Student: The target is a BrnT family toxin from Pseudomonadota.

Target sequence: MIITFDPAKRDRTLSERGLDFADAVEVFAGRTIDIPDERFDYGEDRVLSVGHLRNRMVIVVWTQEADARRIISMRKANDREQTRFGQRLGEG

Starting minibinder: QQQQNQQEEAGLSPEERLKRRYRRRLSRMFKALIKEAREAGDEALLERLYAAFVAFVAAGKLAQYQRMHADLVRNFPETVGPYVNADQ

In silico complex, binder last:
Amino acid sequence: MIITFDPAKRDRTLSERGLDFADAVEVFAGRTIDIPDERFDYGEDRVLSVGHLRNRMVIVVWTQEADARRIISMRKANDREQTRFGQRLGEG
Amino acid sequence: QQQQNQQEEAGLSPEERLKRRYRRRLSRMFKALIKEAREAGDEALLERLYAAFVAFVAAGKLAQYQRMHADLVRNFPETVGPYVNADQ
């Protein structure tokens, strides 16, 4: 899997949140809950992938660009999201 | 200068322009279908639509988009009909 991103935004997110866009490969290699990003109409299709980076639930927003996934944002799941998605990841 | 402007302004090959057009149509179709399935409380359809949407976003080939477009038009003609050529 090829990952791309805006280097400046990657550096900001790493500095401000302690999350490296390059580590999205680890998130995508695990189990995820994937949902459409319907919050904004930017004229491109985005997916919210909820998964884990090590022991931390994270939310990765991405879109497909040619042969690569372009990472748009990455953040920690808040408490409500952890409760909601943790249950769904554990069901079944 | 003219070559650079054409590449930058046109930006995209004809194939890339067609891919962008199909992606836009499919995005609108999926959003409409997902909204209707959610309003109807059809959770099984909603789960299938989410999986299909993720596959669509992860797709990168024009032929994949064209097949998905044809499938949605065939299977959900009333819901997706307004979007078949909406961004033309």

Tutor: All structures and outcomes here are computed predictions, untested by experiment.

Student: In the binder's third helix, Y50 rests against target I35 and P36, and F56 against target D45. Should Y50Q+F56Y go into the affinity-maturation round?

Tutor: Yes; it is predicted to boost binding and becomes the incumbent. Q50 keeps only the P36 contact, while binder V54 picks up I35. Y56 still lies against D45 and now hydrogen-bonds to it. A hydroxyl suits that carboxylate and may explain the gain, though neither swap is tested alone.

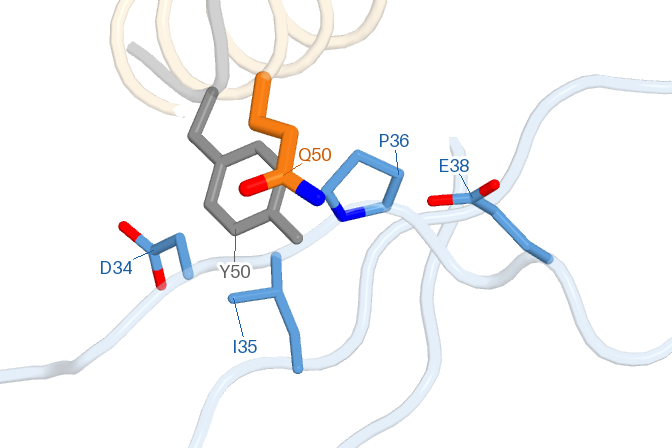
Y50Q near target D34, I35, P36 and E38, with the old side chain gray, the new one orange and target residues blue. Only one of the repeated predictions is pictured each time, with dashes for its possible hydrogen bonds; some don't hold up in repeat predictions, and the text doesn't count them.

Student: I34, in the binder's second helix, just grazes target E38. Does the I34M variant gain or lose affinity compared with the incumbent?

Tutor: It gains predicted affinity and is carried forward. M34 brushes both P36 and E38 on the target. Flexible, unbranched methionine may settle more easily here, but such faint contacts explain little.

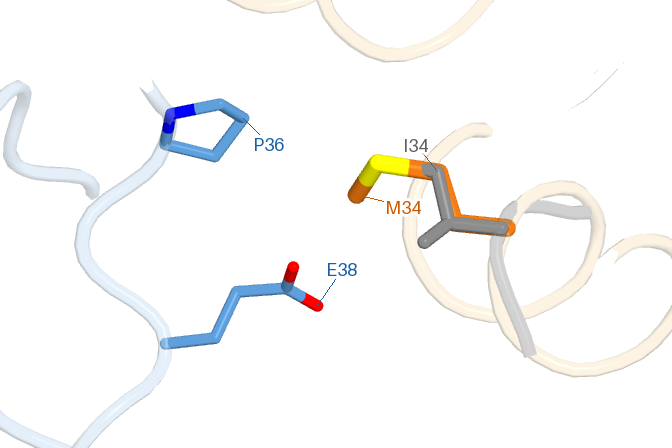
I34M beside target P36 and E38.

Student: Binder R38 forms a salt bridge with target E38, and binder V54 nestles among target D34, I35, P36 and V47. Tell me whether R38Y+V54Y affects binding.

Tutor: It seems to: predicted binding weakens sharply, and the binder can no longer be placed reliably. Tyrosine at 38 gives up a positive charge, and at 54 it may be too bulky against the target's strands. Either could be responsible.

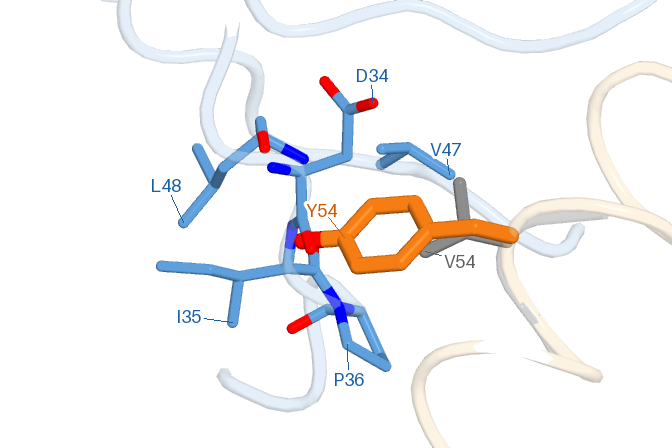
V54Y, laid onto the earlier design's pose, with target D34, I35, P36, V47 and L48.

Student: S27, in the binder's second helix, hydrogen-bonds to target D45. How does binding shift, if at all, with S27E?

Tutor: It shifts far downward in the prediction, leaving no trustworthy bound arrangement. Replacing a small hydrogen-bond donor with a longer, negative side chain probably repels D45.

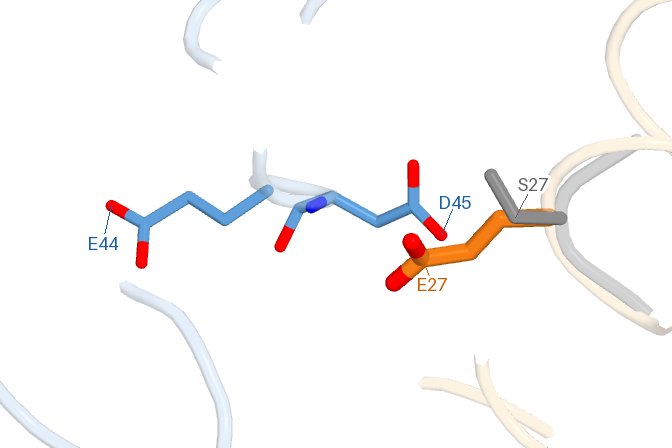
S27E, superimposed on the earlier design's pose, near target E44 and D45.

Student: Binder Q50 touches target P36, and binder F53 lies across P36 and D45. Should Q50L+F53R go into the maturation round?

Tutor: No; it is predicted to undermine binding severely. Both new residues touch P36, and R53 forms salt bridges with target E38 and D45. The binder moves, bringing its R23 to target G43, E44 and D45, but its S27 and K31 lose their bonds to D45, and its R38 loses E38. Arginine may be displacing established partners, although the leucine could share the blame.

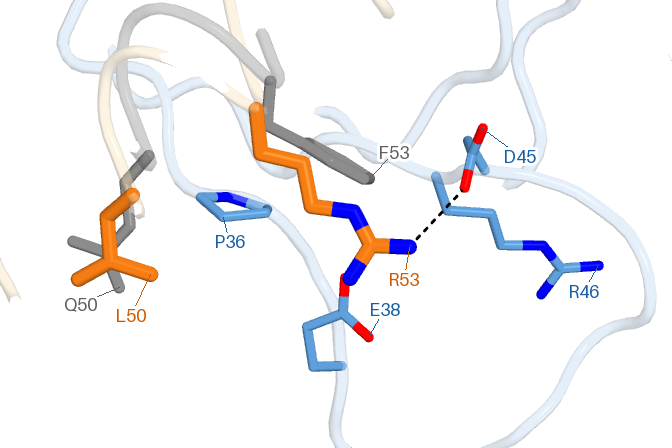
Q50L+F53R with target P36, E38, D45 and R46.

Student: Binder V54 sits against target D34, I35, P36 and V47. Explain whether V54I gains or loses affinity.

Tutor: It loses predicted affinity. Isoleucine touches the same residues, so the contacts offer no explanation. Perhaps the space fits valine too closely to accept an extra carbon.

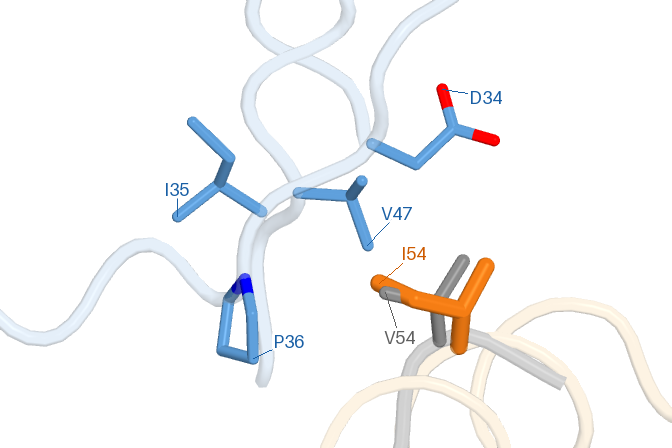
V54I among target D34, I35, P36 and V47.

Student: Does F53A, which removes the binder ring lying on target P36 and D45, affect binding?

Tutor: It seems to: modelled binding weakens. A53 retains only P36, and the binder shifts. Its R28 meets target Y42 and its F30 and K31 meet target F40, but K31 loses its salt bridge to D45, and binder V57 leaves target W62. The ring probably helps hold the helices in position.

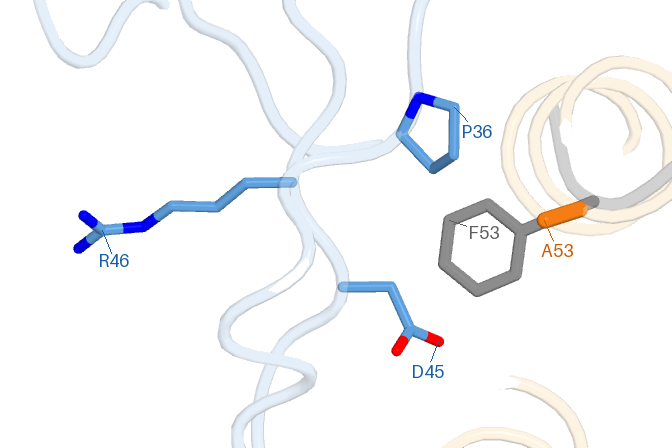
F53A near target P36, D45 and R46.

Student: Binder Y56 hydrogen-bonds to target D45, and its neighbor V57 contacts target D45, V47 and W62. Which way, if any, does binding shift with Y56H+V57D?

Tutor: Steeply downward, by prediction, with no dependable placement of the binder. Aspartate would put a negative charge against a hydrophobic patch and beside D45, a likely penalty, though the histidine's effect cannot be separated out.

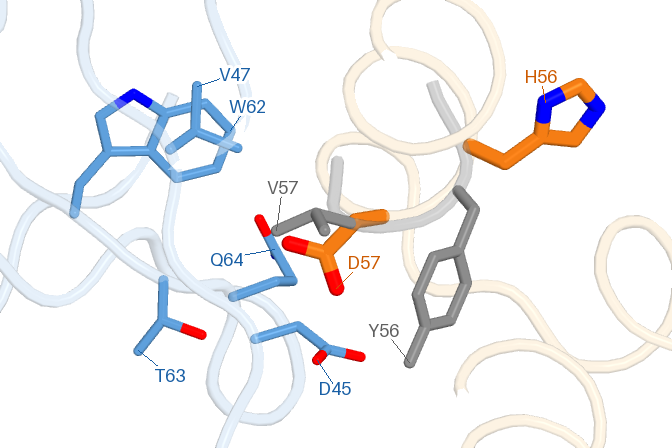
Y56H+V57D, overlaid on the earlier design's pose, with target D45, V47, W62, T63 and Q64.

Student: R38K+V57D alters the binder's salt bridge to target E38 and that same valine on target D45, V47 and W62. Should it go into maturation?

Tutor: No; it is expected to undermine binding badly, and again no convincing complex emerges. Lysine keeps the charge, albeit with shorter reach. Suspicion falls on V57D, common to both failed pairs, but neither isolates it.

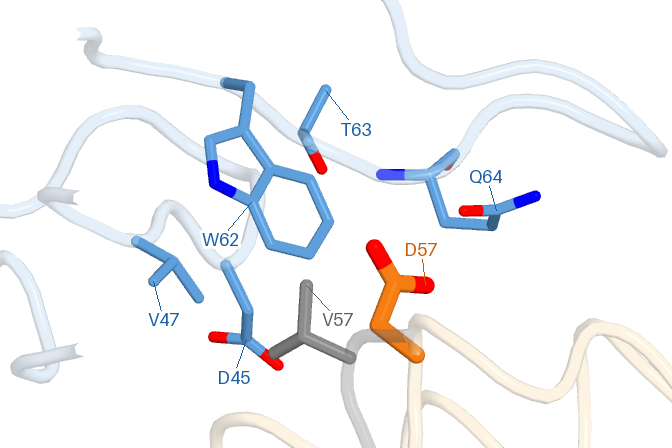
V57D, laid onto the earlier design's pose, facing target D45, V47, W62, T63 and Q64.

Student: Binder K31 forms a salt bridge with target D45, while binder A58 skims target W62, Q64 and R69. Does K31Q+A58L gain or lose affinity?

Tutor: It loses a great deal of predicted affinity. Q31 meets target F40, L58 meets W62, and binder M34 settles on target P36. However, the salt bridge is gone, binder Y56 no longer rests against D45, and binder V57 leaves W62. The lost charge, crowding by leucine, or both could be the cause.

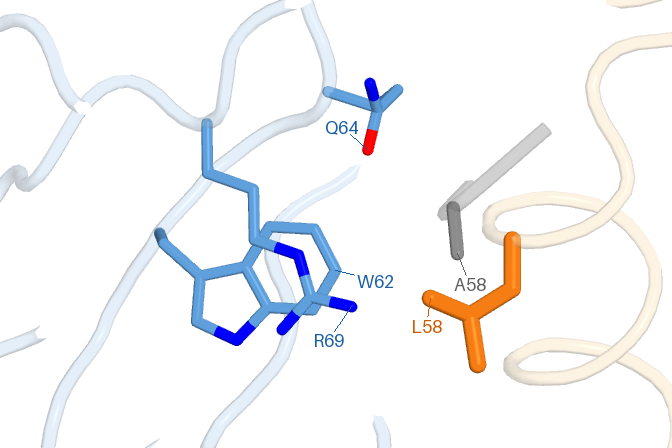
A58L beside target W62, Q64 and R69.

Student: A86, in a loop near the binder's end, has no lasting contact with the target. Tell me whether A86D affects binding.

Tutor: It doesn't appear to in the prediction, so the incumbent stays. D86 finds no steady partner either, presumably because it lies away from the interface.

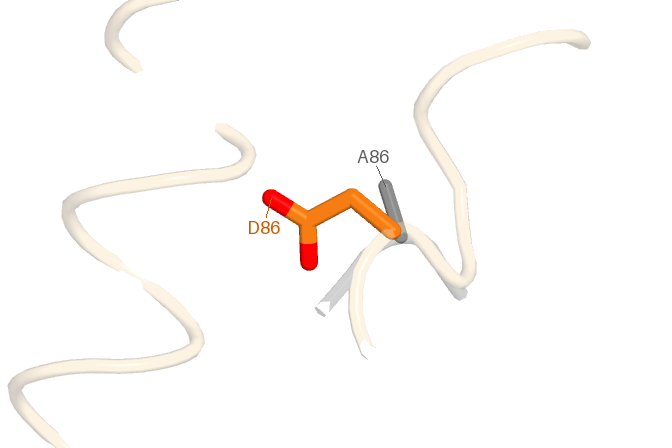
A86D, with no target residue close enough to draw.

Student: How does binding shift, if at all, when K31H replaces the binder lysine paired with target D45?

Tutor: Predicted binding doesn't shift appreciably, and lysine stays. H31 hydrogen-bonds to D45, suggesting that a polar bond to this carboxylate can stand in for the salt bridge.

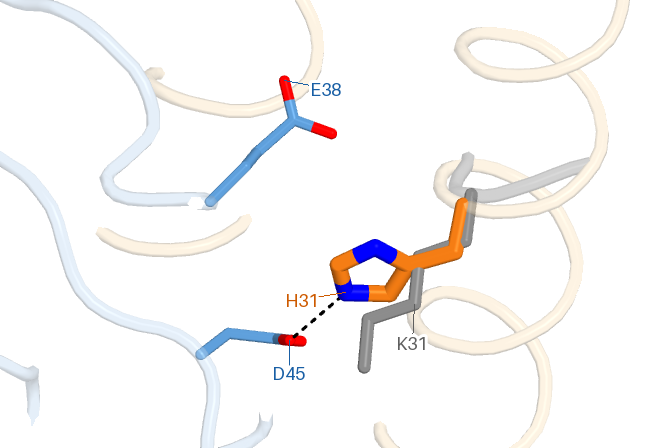
K31H near target E38 and D45.

Student: Binder Y56 both rests on and hydrogen-bonds to target D45, and G60, in a binder loop, scarcely reaches target A66. Should Y56R+G60T go into maturation?

Tutor: No; the pair is predicted to undermine binding. R56 forms a salt bridge with D45 but lacks the ring's close packing, while T60 meets target Q64. Losing the ring may cost more than the charge returns, though this variant alone cannot tell us.

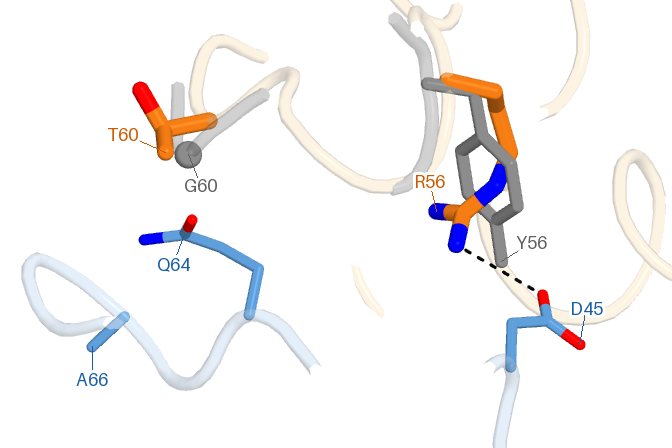
Y56R+G60T with target D45, Q64 and A66.

Student: F53Y adds a hydroxyl to the binder ring on target P36 and D45. Does it gain or lose affinity?

Tutor: It loses computed affinity, even though Y53 keeps both contacts and adds a hydrogen bond to D45. The contacts don't account for that. Possibly the hydroxyl is costly to bury beside a carboxylate that already has partners.

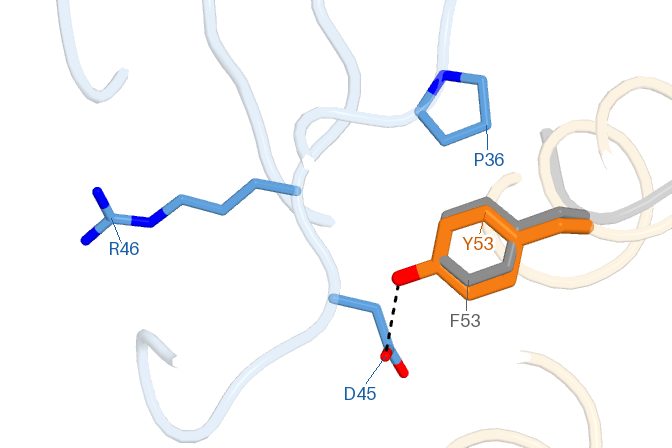
F53Y against target P36, D45 and R46.

Student: Binder A58 lies just within reach of target W62, Q64 and R69. Does A58K affect binding?

Tutor: Apparently not; predicted binding is about the same, so alanine stays. K58 forms a salt bridge with target D34 and leans on W62, and binder Q50 gains a hydrogen bond to target E38. The cost of immobilizing lysine and stripping away its water may cancel those gains.

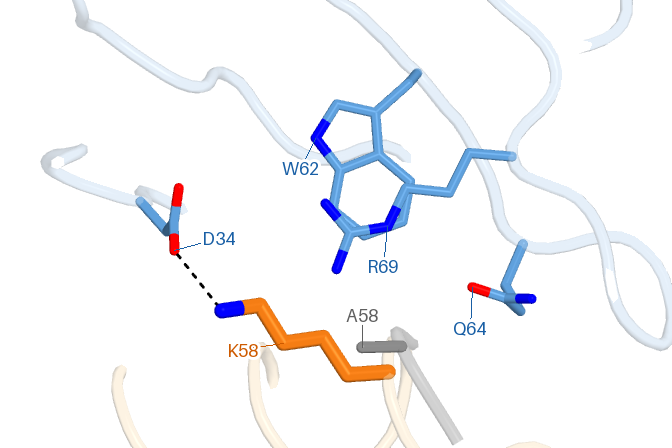
A58K among target D34, W62, Q64 and R69.

Student: Could you tell me how binding shifts, if at all, with G60T alone, at the binder glycine grazing target A66?

Tutor: It shifts upward in the prediction, and this variant becomes the incumbent. T60 rests against target Q64, probably supplying surface that glycine lacks and perhaps steadying the loop. This points to Y56R as the liability in the earlier pair.

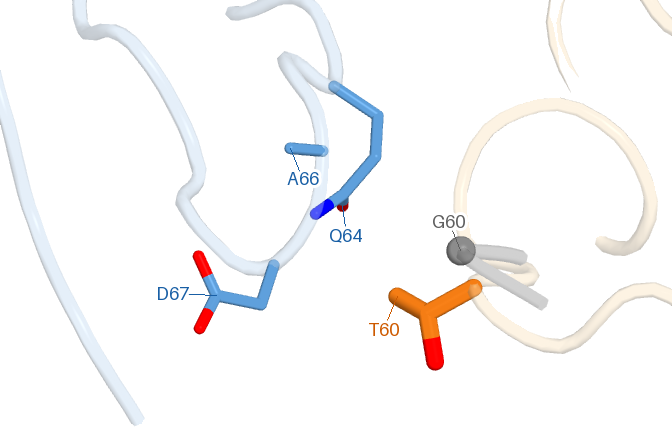
G60T near target Q64, A66 and D67.

Student: F53W enlarges the binder ring that covers target P36 and D45. Should it go into maturation?

Tutor: No; it is predicted to undermine binding greatly. W53 keeps those contacts and extends to target R46 and V47, but binder K31 loses its bridge to D45, and binder V54 loses target I35 and V47. The larger ring seems to pry its neighbors away.

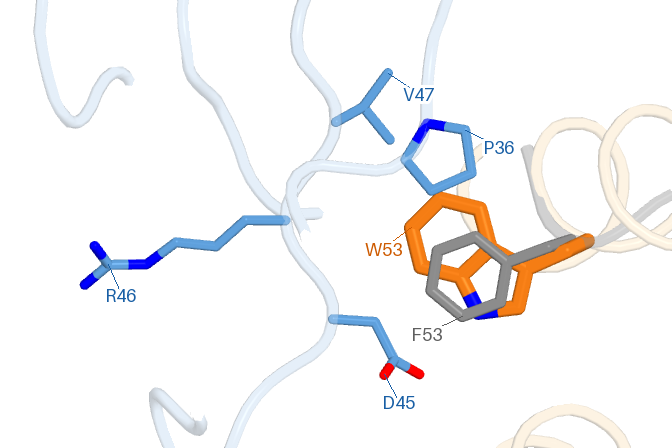
F53W with target P36, D45, R46 and V47.

Student: A59, in the binder's loop, lightly brushes target Q64. Does A59K gain or lose affinity against the incumbent?

Tutor: It loses predicted affinity. K59 touches Q64 just as faintly, so the contacts leave the loss unexplained.

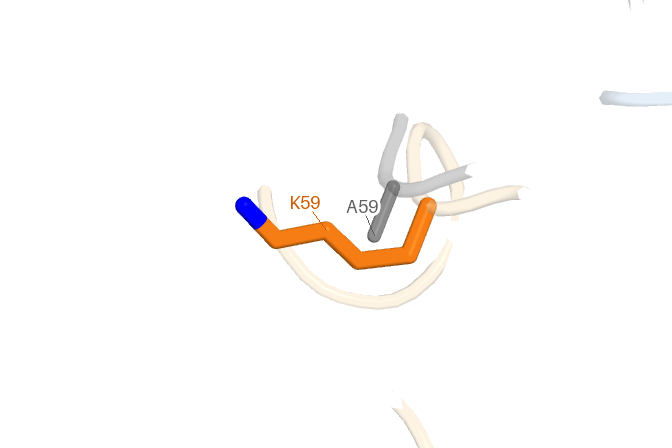
A59K, with no target residue near enough to show.

Student: Which design ranks best overall?

Tutor: The one carrying I34M+Y50Q+F56Y+G60T. It is predicted to bind far better than the start, with a confidently modelled interface.

Its sequence: QQQQNQQEEAGLSPEERLKRRYRRRLSRMFKALMKEAREAGDEALLERLQAAFVAYVAATKLAQYQRMHADLVRNFPETVGPYVNADQ

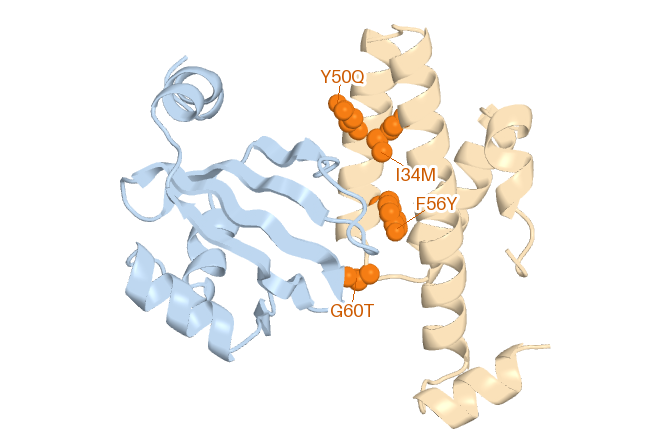
The whole final complex, with the target pale blue, the binder pale orange and side chains that differ from the start as orange spheres.

Student: What does this target want from a binder?

Tutor: The predictions favor polar partners for its acidic loop residues. Target D45 takes a small hydroxyl at binder 27, lysine or histidine at 31, and tyrosine at 56. Target E38 pairs with binder R38 and Q50, with M34 alongside.

Against the target's strands, they favor closely sized hydrophobic side chains: binder F53 on target P36, binder V54 on target D34 through P36 and V47, and binder V57 on target V47 and W62. At the edge, threonine at binder 60 adds contact with target Q64.

They disfavor acid at binder 27 and probably 57, a larger residue at 54, lysine at 59, and probably arginine at 56. At 53, phenylalanine beats every alternative tried. Extra contacts alone do not ensure better predicted binding, especially when they displace the existing bonds to target D45 and E38.